Nanobody design against the primosome assembly protein PriA

The target was PriA from Enterobacteriaceae, a protein that helps restart stalled DNA replication. The sequence used may represent just one domain.

Target sequence: MPVAHVALPVPLPRTFDYLLPEGMTVKAGCRVRVPFGKQQERIGVVVSVSDVSELPLNELKAVVEVLDVEPVFTHSVWRLLLWAADYYHHPIGDVLFHALPIFTAPGAACGERADVVLVCH

Starting nanobody (VHH): EVKLVESGGGLVQPGGSLRLSCAASGSTFRLVIMGWYRQTPGKQRDLVADIIVDGDTRYGDSVKGRFTISRDNTKNTVYLQMNSLKPEDTAVYYCYGDLGNTPDYWGQGTQVTVSS

Here is the predicted structure of the unmutated complex.
Amino acid sequence: MPVAHVALPVPLPRTFDYLLPEGMTVKAGCRVRVPFGKQQERIGVVVSVSDVSELPLNELKAVVEVLDVEPVFTHSVWRLLLWAADYYHHPIGDVLFHALPIFTAPGAACGERADVVLVCH
Amino acid sequence: EVKLVESGGGLVQPGGSLRLSCAASGSTFRLVIMGWYRQTPGKQRDLVADIIVDGDTRYGDSVKGRFTISRDNTKNTVYLQMNSLKPEDTAVYYCYGDLGNTPDYWGQGTQVTVSS
């Protein structure tokens, strides 16, 4: 079963692993809704998808919903943000979520998303 | 395997205070969320308080202003300071924790009884 490695808006220098239910696919850079703790959900950004996790797969919760068809950053911005988080040892969730209002891909910049306020230029 | 061990429960008079502790052991990784639920017989467990590793807290409505949750990340331990205790606070208090993306781990519970 595929594993999504999800960046969450928490100050931790790591991703959080979630199972992708059968039939669910997602690209890196897309937002997902995931469970986090008890009776809570968070919006995260998928950093990568693989078949492995540092945790036993049977202990992982699953992605609730995929929110984007296409990545929310351009390819060049995406690579820059990932590089910056790694180089400065900064929490990946903080880097990505701090960047969302500024660097959202042009196709999404003029639209309205339920959980993000976009700035059109 | 993560194990959670509660301590500090007991009998106290109305208006009194207790401090609960819960230590996590058996884990090579620190719990992201730790907290407390309480349960009276025949009822569901209700949130008392939880705290994320960054210090962010959440409280049940009936305990806001009276209870304070804190954690010591170096000891993987969470504390619940319970002040101005009322008979309605009588319950079994369960420690819980998780990594955010995994099912909860639960302690065995500690009895808190508030009565004259």
């Amino acid at each position: 079963m595929p594993v999504a490695h999800v960046a969450l808006p928490v100050p931790l220098p790591r991703t959080f692993d979630y199972l992708l239910p059968e039939g669910m696919t997602v690209k890196a850079g897309c937002r997902v809704r995931v469970p986090f703790g008890k009776q809570q959900e968070r919006i995260g950004v998928v950093v990568s998808v693989s078949d492995v996790s540092e945790l036993p797969l049977n202990e992982l919760k699953a992605v609730v919903e995929v929110l984007d068809v296409e990545p929310v950053f351009t390819h060049s911005v995406w690579r820059l943000l990932l590089w910056a988080a790694d180089y400065y040892h900064h929490p990946i969730g903080d880097v990505l979520f701090h960047a969302l209002p500024i660097f959202t891909a042009p196709g999404a910049a003029c639209g309205e998303r339920a959980d993000v306020v976009l700035v059109c230029h | 395997e993560v194990k959670l061990v509660e301590s500090g429960g007991g009998l106290v008079q109305p208006g009194g205070s207790l401090r609960l502790s819960c230590a996590a052991s058996g884990s090579t990784f620190r719990l992201v969320i730790m907290g407390w639920y309480r349960q009276t017989p025949g009822k569901q467990r209700d949130l008392v308080a939880d705290i994320i590793v960054d210090g962010d807290t959440r409280y049940g409505d009936s305990v806001k202003g009276r209870f304070t949750i804190s954690r010591d990340n170096t000891k993987n331990t969470v504390y619940l300071q319970m002040n101005s205790l009322k008979p309605e606070d009588t319950a079994v208090y369960y420690c819980y924790g998780d990594l955010g993306n995994t099912p909860d781990y639960w302690g065995q519970g500690t009895q808190v009884t508030v009565s004259s």

The site consisted mostly of loops, including target residues 10–14, 36–40 and a stretch around L55 to K61, with strand residues F16, D17 and Y18 alongside. The nanobody's CDR3 lay against G37, the strand and K61, CDR1 and CDR2 reached P11, L12, F36 and Q40, and binder Y37, Y96, D104 and W106 surrounded target K38. Numbering is sequential along each chain and follows no antibody scheme.

All structures and changes in binding described here were computed, not measured. Each trial was compared with the parent, the best design up to that point, and changes always refer to the binder.

Trial 1. With F29A, affinity for the target was predicted to stay about the same, and the parent was kept. In CDR1, F29 had only grazed target R14. Alanine made no lasting contact, and binder V32 came away from target L12, so neither contact seems to have counted for much in this design.

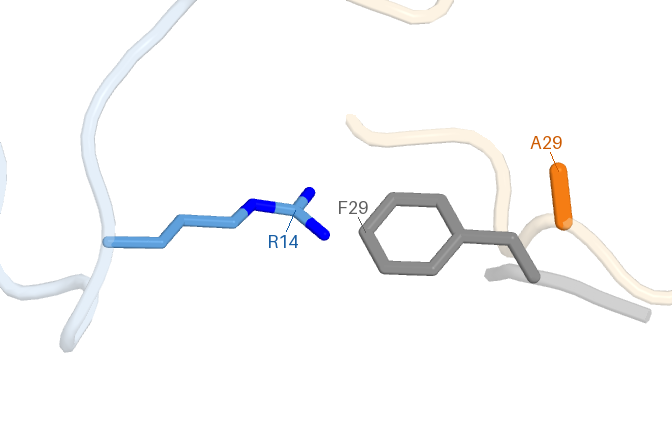
F29A near target R14, with the old side chain gray, the new one orange and target residues blue. In every panel, a dashed line is a polar contact in that particular model; the discussion ignores those that don't recur across predictions.

Trial 2. Predicted affinity following D98L+Y105F turned out lower, and both changes were dropped. In CDR3, D98 had lightly touched target G37, K38 and K61, and Y105 had brushed E59. The variant could not be placed reliably on the target. Removing polar groups near charged residues may have hurt, but the two changes could not be separated.

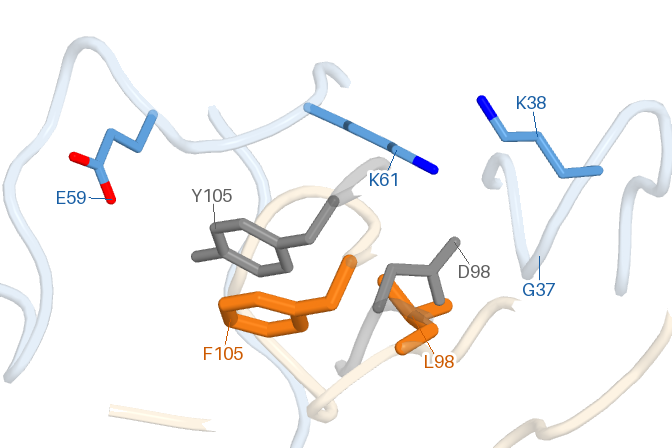
D98L+Y105F with target G37, K38, E59 and K61.

Trial 3. G100F made modelled binding far weaker and was discarded. This CDR3 glycine had formed a backbone-to-backbone hydrogen bond with target G37, and phenylalanine left no dependable bound structure. Where main chains approach so closely, a ring probably had no room.

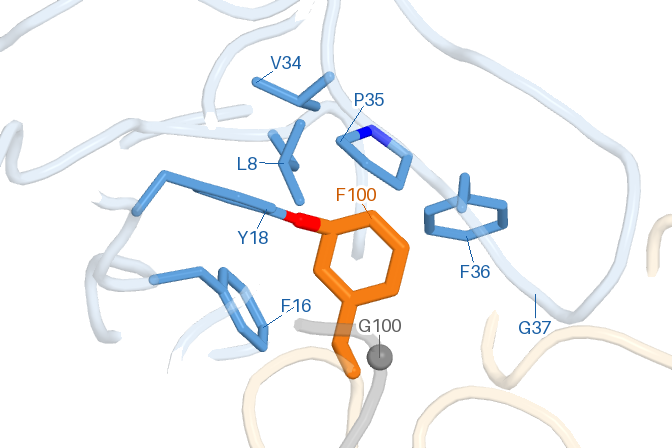
G100F with target F16, Y18, F36, G37 and neighboring residues.

Trial 4. With T102Y, affinity was expected to hold roughly steady, so the parent stayed. The backbone of T102, in CDR3, had hydrogen-bonded to target K61. Tyrosine instead lay against L55, P56 and E59 and hydrogen-bonded to E59, while the backbone of binder G100 took up a bond to K61. The added contact brought no evident benefit.

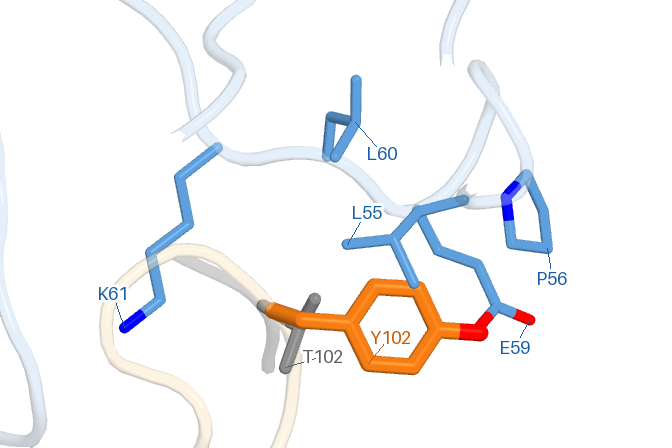
T102Y with target L55, P56, E59, L60 and K61.

Trial 5. Computed affinity following G100N came out lower, and the change was dropped. The glycine's backbone bond to target G37 gave way to an uncertain placement of the whole nanobody. Asparagine may still have been too large, and its amide would be poorly satisfied among the nearby aromatic rings.

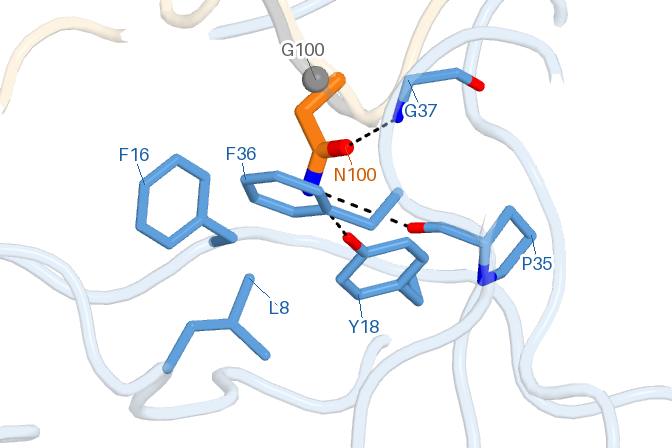
G100N with target L8, F16, Y18, P35, F36 and G37.

Trial 6. G100A made predicted binding stronger, and this design became the parent. Alanine kept the backbone bond to target G37 and added packing against F16 and F36. Binder V32 lost touch with target L12, and T102 lost its bond to K61. The likely explanation was a small hydrophobic space that accepted a methyl group but neither phenylalanine nor asparagine.

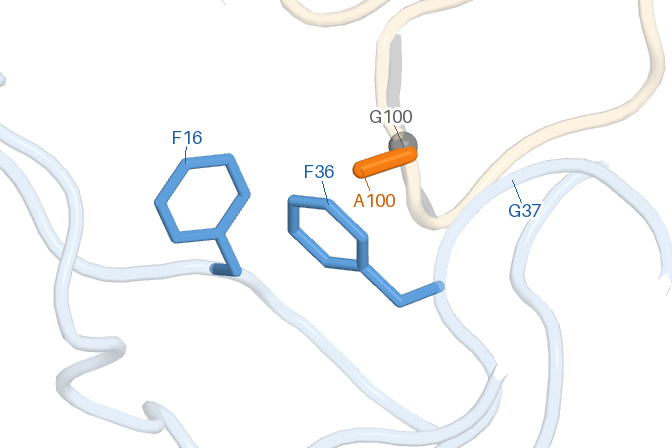
G100A with target F16, F36 and G37.

Trial 7. With D98N+P103A, affinity was predicted to increase, and both changes were carried forward. N98 settled against target G37, which aspartate had only skimmed. P103 had rested on target E59, whereas alanine formed a backbone-to-backbone hydrogen bond with it, plausibly using the amide hydrogen that proline lacks. Binder D104 lost its salt bridge to target K38. Neither change was tested alone, so the gain belonged to the pair.

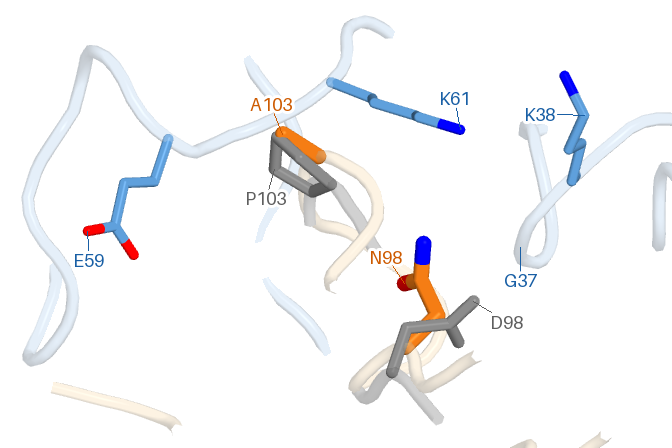
D98N+P103A with target G37, K38, E59 and K61.

Trial 8. Modelled affinity following I52R+Y96N turned out lower, and the parent was retained. In CDR2, I52 had packed against target F36; arginine hydrogen-bonded to Q40 but brought its positive charge close to R42. At the base of CDR3, Y96 had lain along target K38 and bonded to its backbone; asparagine offered a hydrogen bond without the packing. Binder I33 shifted from F36 to G37, and contacts with P11 and by binder R58 with Q40 were lost, although T102 met E59 and the D104 salt bridge returned. Repulsion and lost packing could both have contributed.

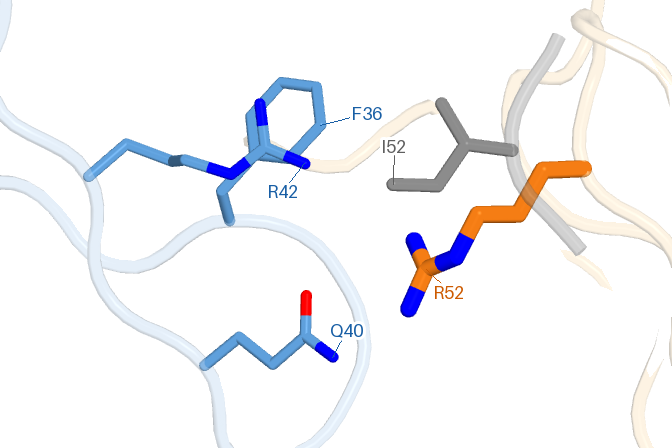
I52R, one of this trial's changes, with target F36, Q40 and R42.

Trial 9. N101I made computed binding far weaker and was set aside. In CDR3, N101 had nestled against target F16 and Y18 and hydrogen-bonded to the backbone of D17, while its own backbone paired with that of K61. Isoleucine gave no convincing complex, probably because its branched, nonpolar side chain could not replace the amide's bond.

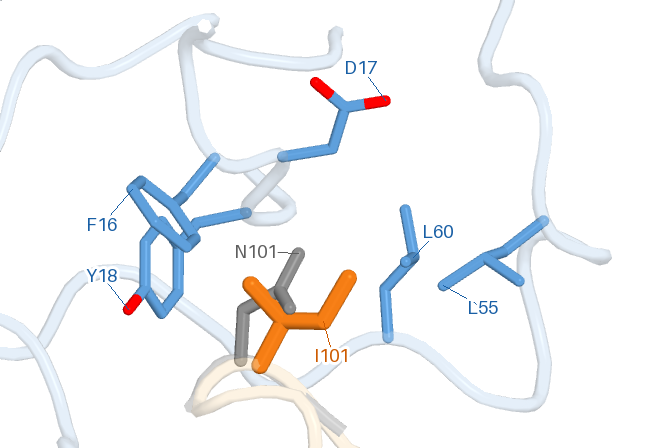
N101I with target F16, D17, Y18, L55 and L60.

Trial 10. With R58Y, affinity was expected to decrease, so arginine stayed. In this parent, R58 of CDR2 packed against target Q40 and hydrogen-bonded to the backbone of K38. Tyrosine found no stable partner. Binder Y96 also lost its hold on K38 and N98 left G37, though the D104 salt bridge re-formed. The ring may have unsettled the fit along this loop.

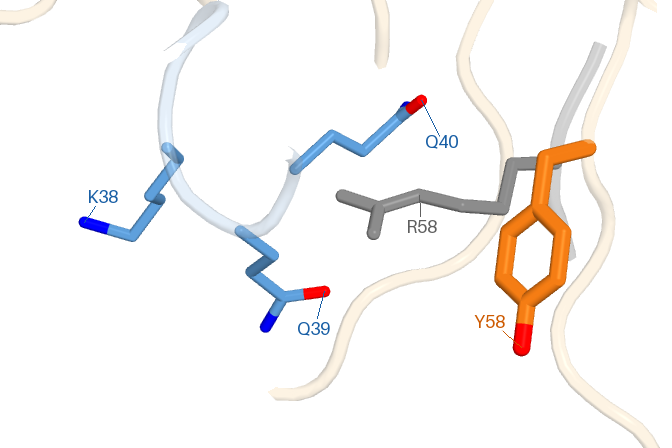
R58Y with target K38, Q39 and Q40.

Trial 11. Predicted affinity following N98I proved far lower, and the change was dropped. N98 had sat against target G37, and with isoleucine no reliable binding arrangement emerged. Taken with the leucine in trial 2, this suggested that bulky nonpolar side chains were ill suited to the space beside G37 and the target's lysines.

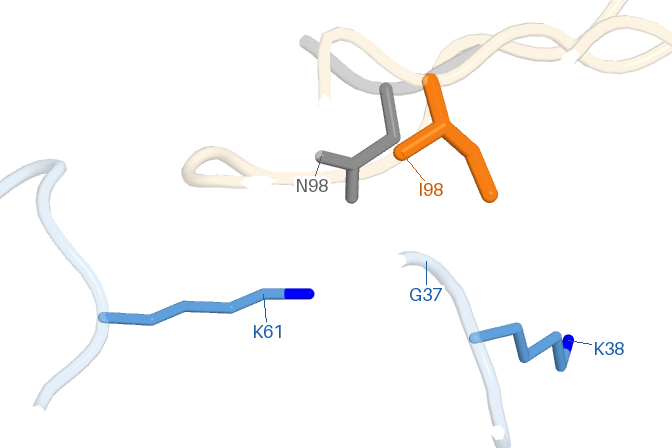
N98I with target G37, K38 and K61.

Trial 12. N101W made modelled binding far weaker, leaving the parent in place. Asparagine's contacts with target F16, D17, Y18 and K61 were replaced by no trustworthy alternative. Tryptophan can donate a hydrogen bond, but was presumably too large to do so from the same position.

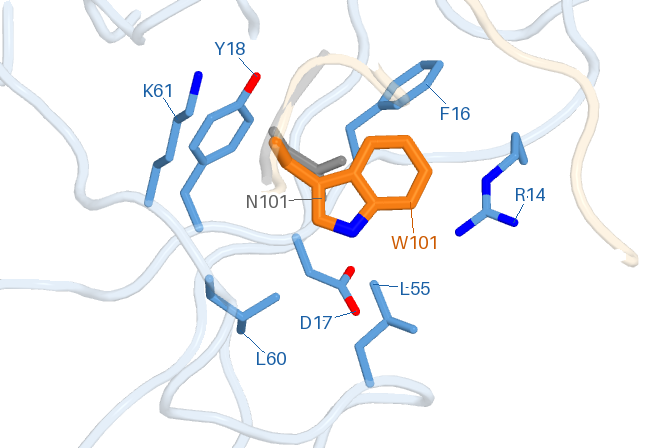
N101W with target F16, D17, Y18, K61 and neighboring residues.

Trial 13. With R58D+Y96E, affinity was predicted to fall, and neither change was kept. D58 lost arginine's contacts with target K38 and Q40, and E96 scarcely reached K38, which tyrosine had both packed against and bonded to. Binder N98, A100 and W106 came away from G37, F16 and K38 respectively, while the D104 salt bridge returned. Extra negative charge near the lysine apparently did not compensate.

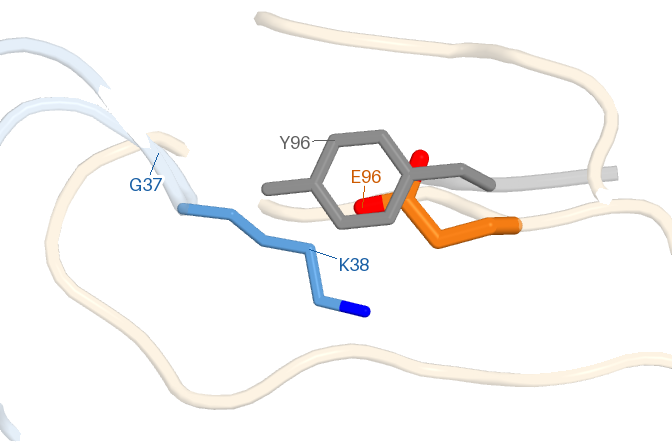
Y96E, one of this trial's changes, with target G37 and K38.

Trial 14. Computed affinity following Y96W turned out far lower, and tyrosine stayed. Tryptophan still lay against target K38 but lacked the bond to its backbone. Binder N98 lost contact with G37, and D104 regained its salt bridge. The larger ring may have fitted poorly, though the contacts did not explain the size of the drop.

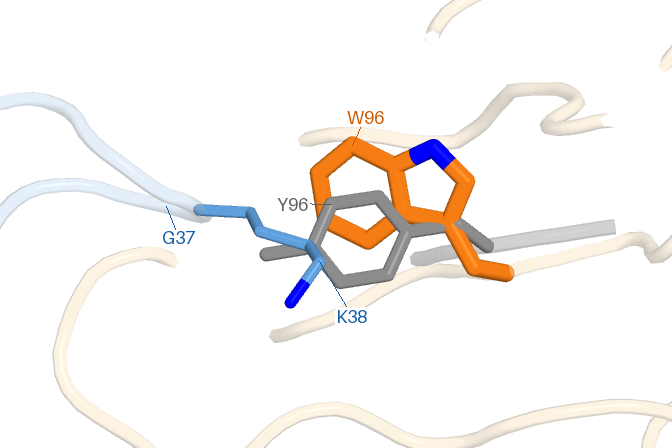
Y96W with target G37 and K38.

Trial 15. Y96F made predicted binding weaker and was not kept. Phenylalanine preserved the packing on target K38 but not the backbone hydrogen bond. Binder N98 left G37 and A100 left F16, while the D104 salt bridge again appeared. Since only a hydroxyl had been removed, that group probably helped hold CDR3 in position.

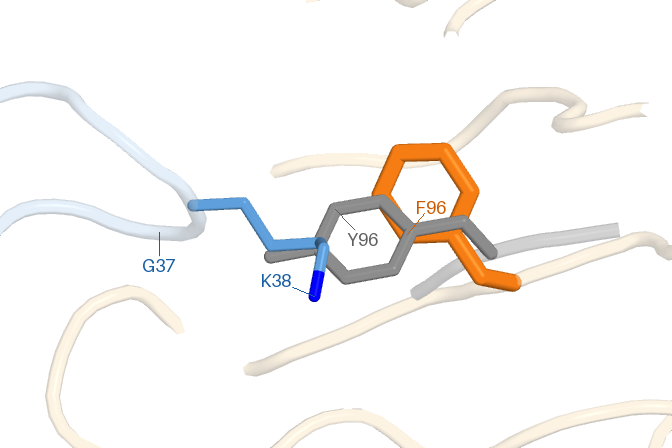
Y96F with target G37 and K38.

Trial 16. With R30M, affinity was expected to increase, and the variant became the parent. In CDR1, R30 had just brushed target R14, and methionine made similarly faint contact with R14 and L12. These contacts hardly accounted for the gain, although removing a positive charge near R14 may have helped.

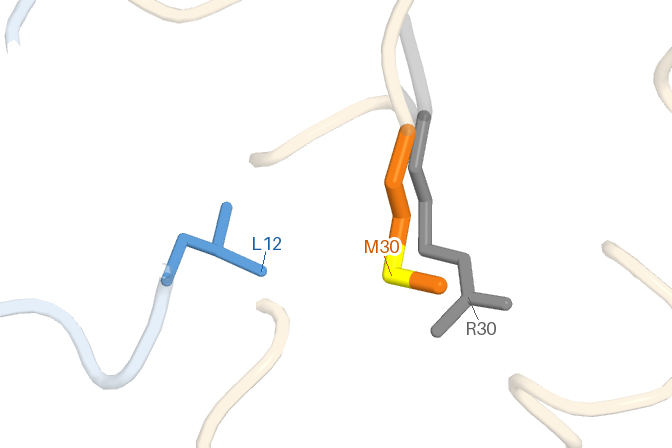
R30M with target L12.

Trial 17. Modelled affinity following R58N was essentially unchanged, so the parent was kept. In this parent, arginine only packed against target Q40. Asparagine touched Q40 more lightly, and binder D104 regained its salt bridge to K38. Arginine therefore appeared dispensable here, even though tyrosine had fared poorly in an earlier parent.

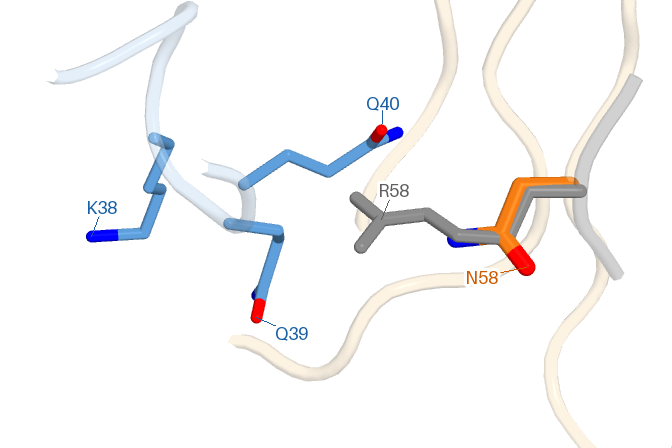
R58N with target K38, Q39 and Q40.

Trial 18. Y96N+N101R made predicted binding far weaker, and both changes were discarded. They replaced the tyrosine that held target K38 and the asparagine that engaged F16, D17, Y18 and K61, and no credible complex resulted. Earlier trials suggested that both positions were sensitive, so the loss could not be assigned to one.

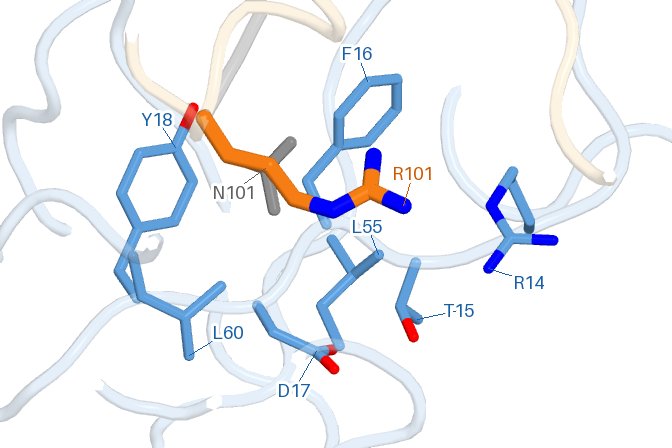
N101R, one of this trial's changes, with target F16, D17, Y18 and neighboring residues.

The best design overall came from trial 16 and carried R30M+D98N+G100A+P103A. It was predicted to bind far more strongly than the starting nanobody, with a confidently modelled interface.

Final sequence: EVKLVESGGGLVQPGGSLRLSCAASGSTFMLVIMGWYRQTPGKQRDLVADIIVDGDTRYGDSVKGRFTISRDNTKNTVYLQMNSLKPEDTAVYYCYGNLANTADYWGQGTQVTVSS

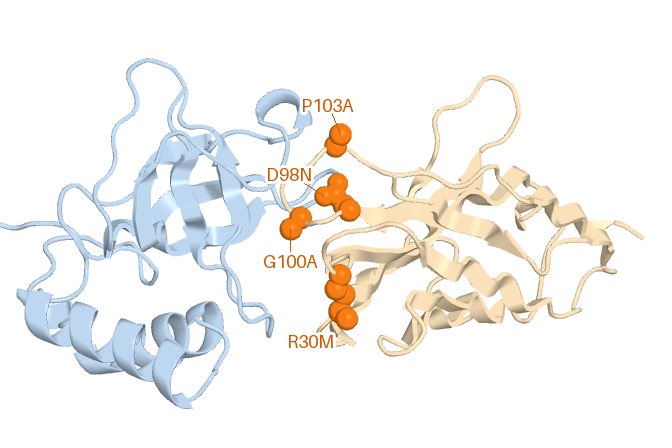
The final complex, with the target pale blue, the binder pale orange and side chains that differ from the start as orange spheres.

The predictions favored a closely fitted CDR3 against this target. Binder position 100 did best with alanine, whose methyl met target F16 and F36 while its backbone bonded to G37. Position 101 favored asparagine, bonded to the D17 backbone beside F16 and Y18. Position 96 favored tyrosine, with both its ring and its hydroxyl engaging K38. A small polar residue suited position 98, where asparagine improved the prediction together with alanine at 103. Around this core, binder V32, I33 and I52 gave hydrophobic cover to target F36, and methionine was preferred to arginine at 30.

The predictions disfavored side chains larger than alanine at 100, bulky nonpolar ones at 98, tyrosine at 58, and every replacement tried at 96 and 101. Positive charge near target R14 or R42 also looked worth avoiding, on less direct evidence. Positions 29 and 102 tolerated the changes tried, and the salt bridge from binder D104 to target K38 was no guide to predicted affinity, since it reappeared repeatedly without an improvement.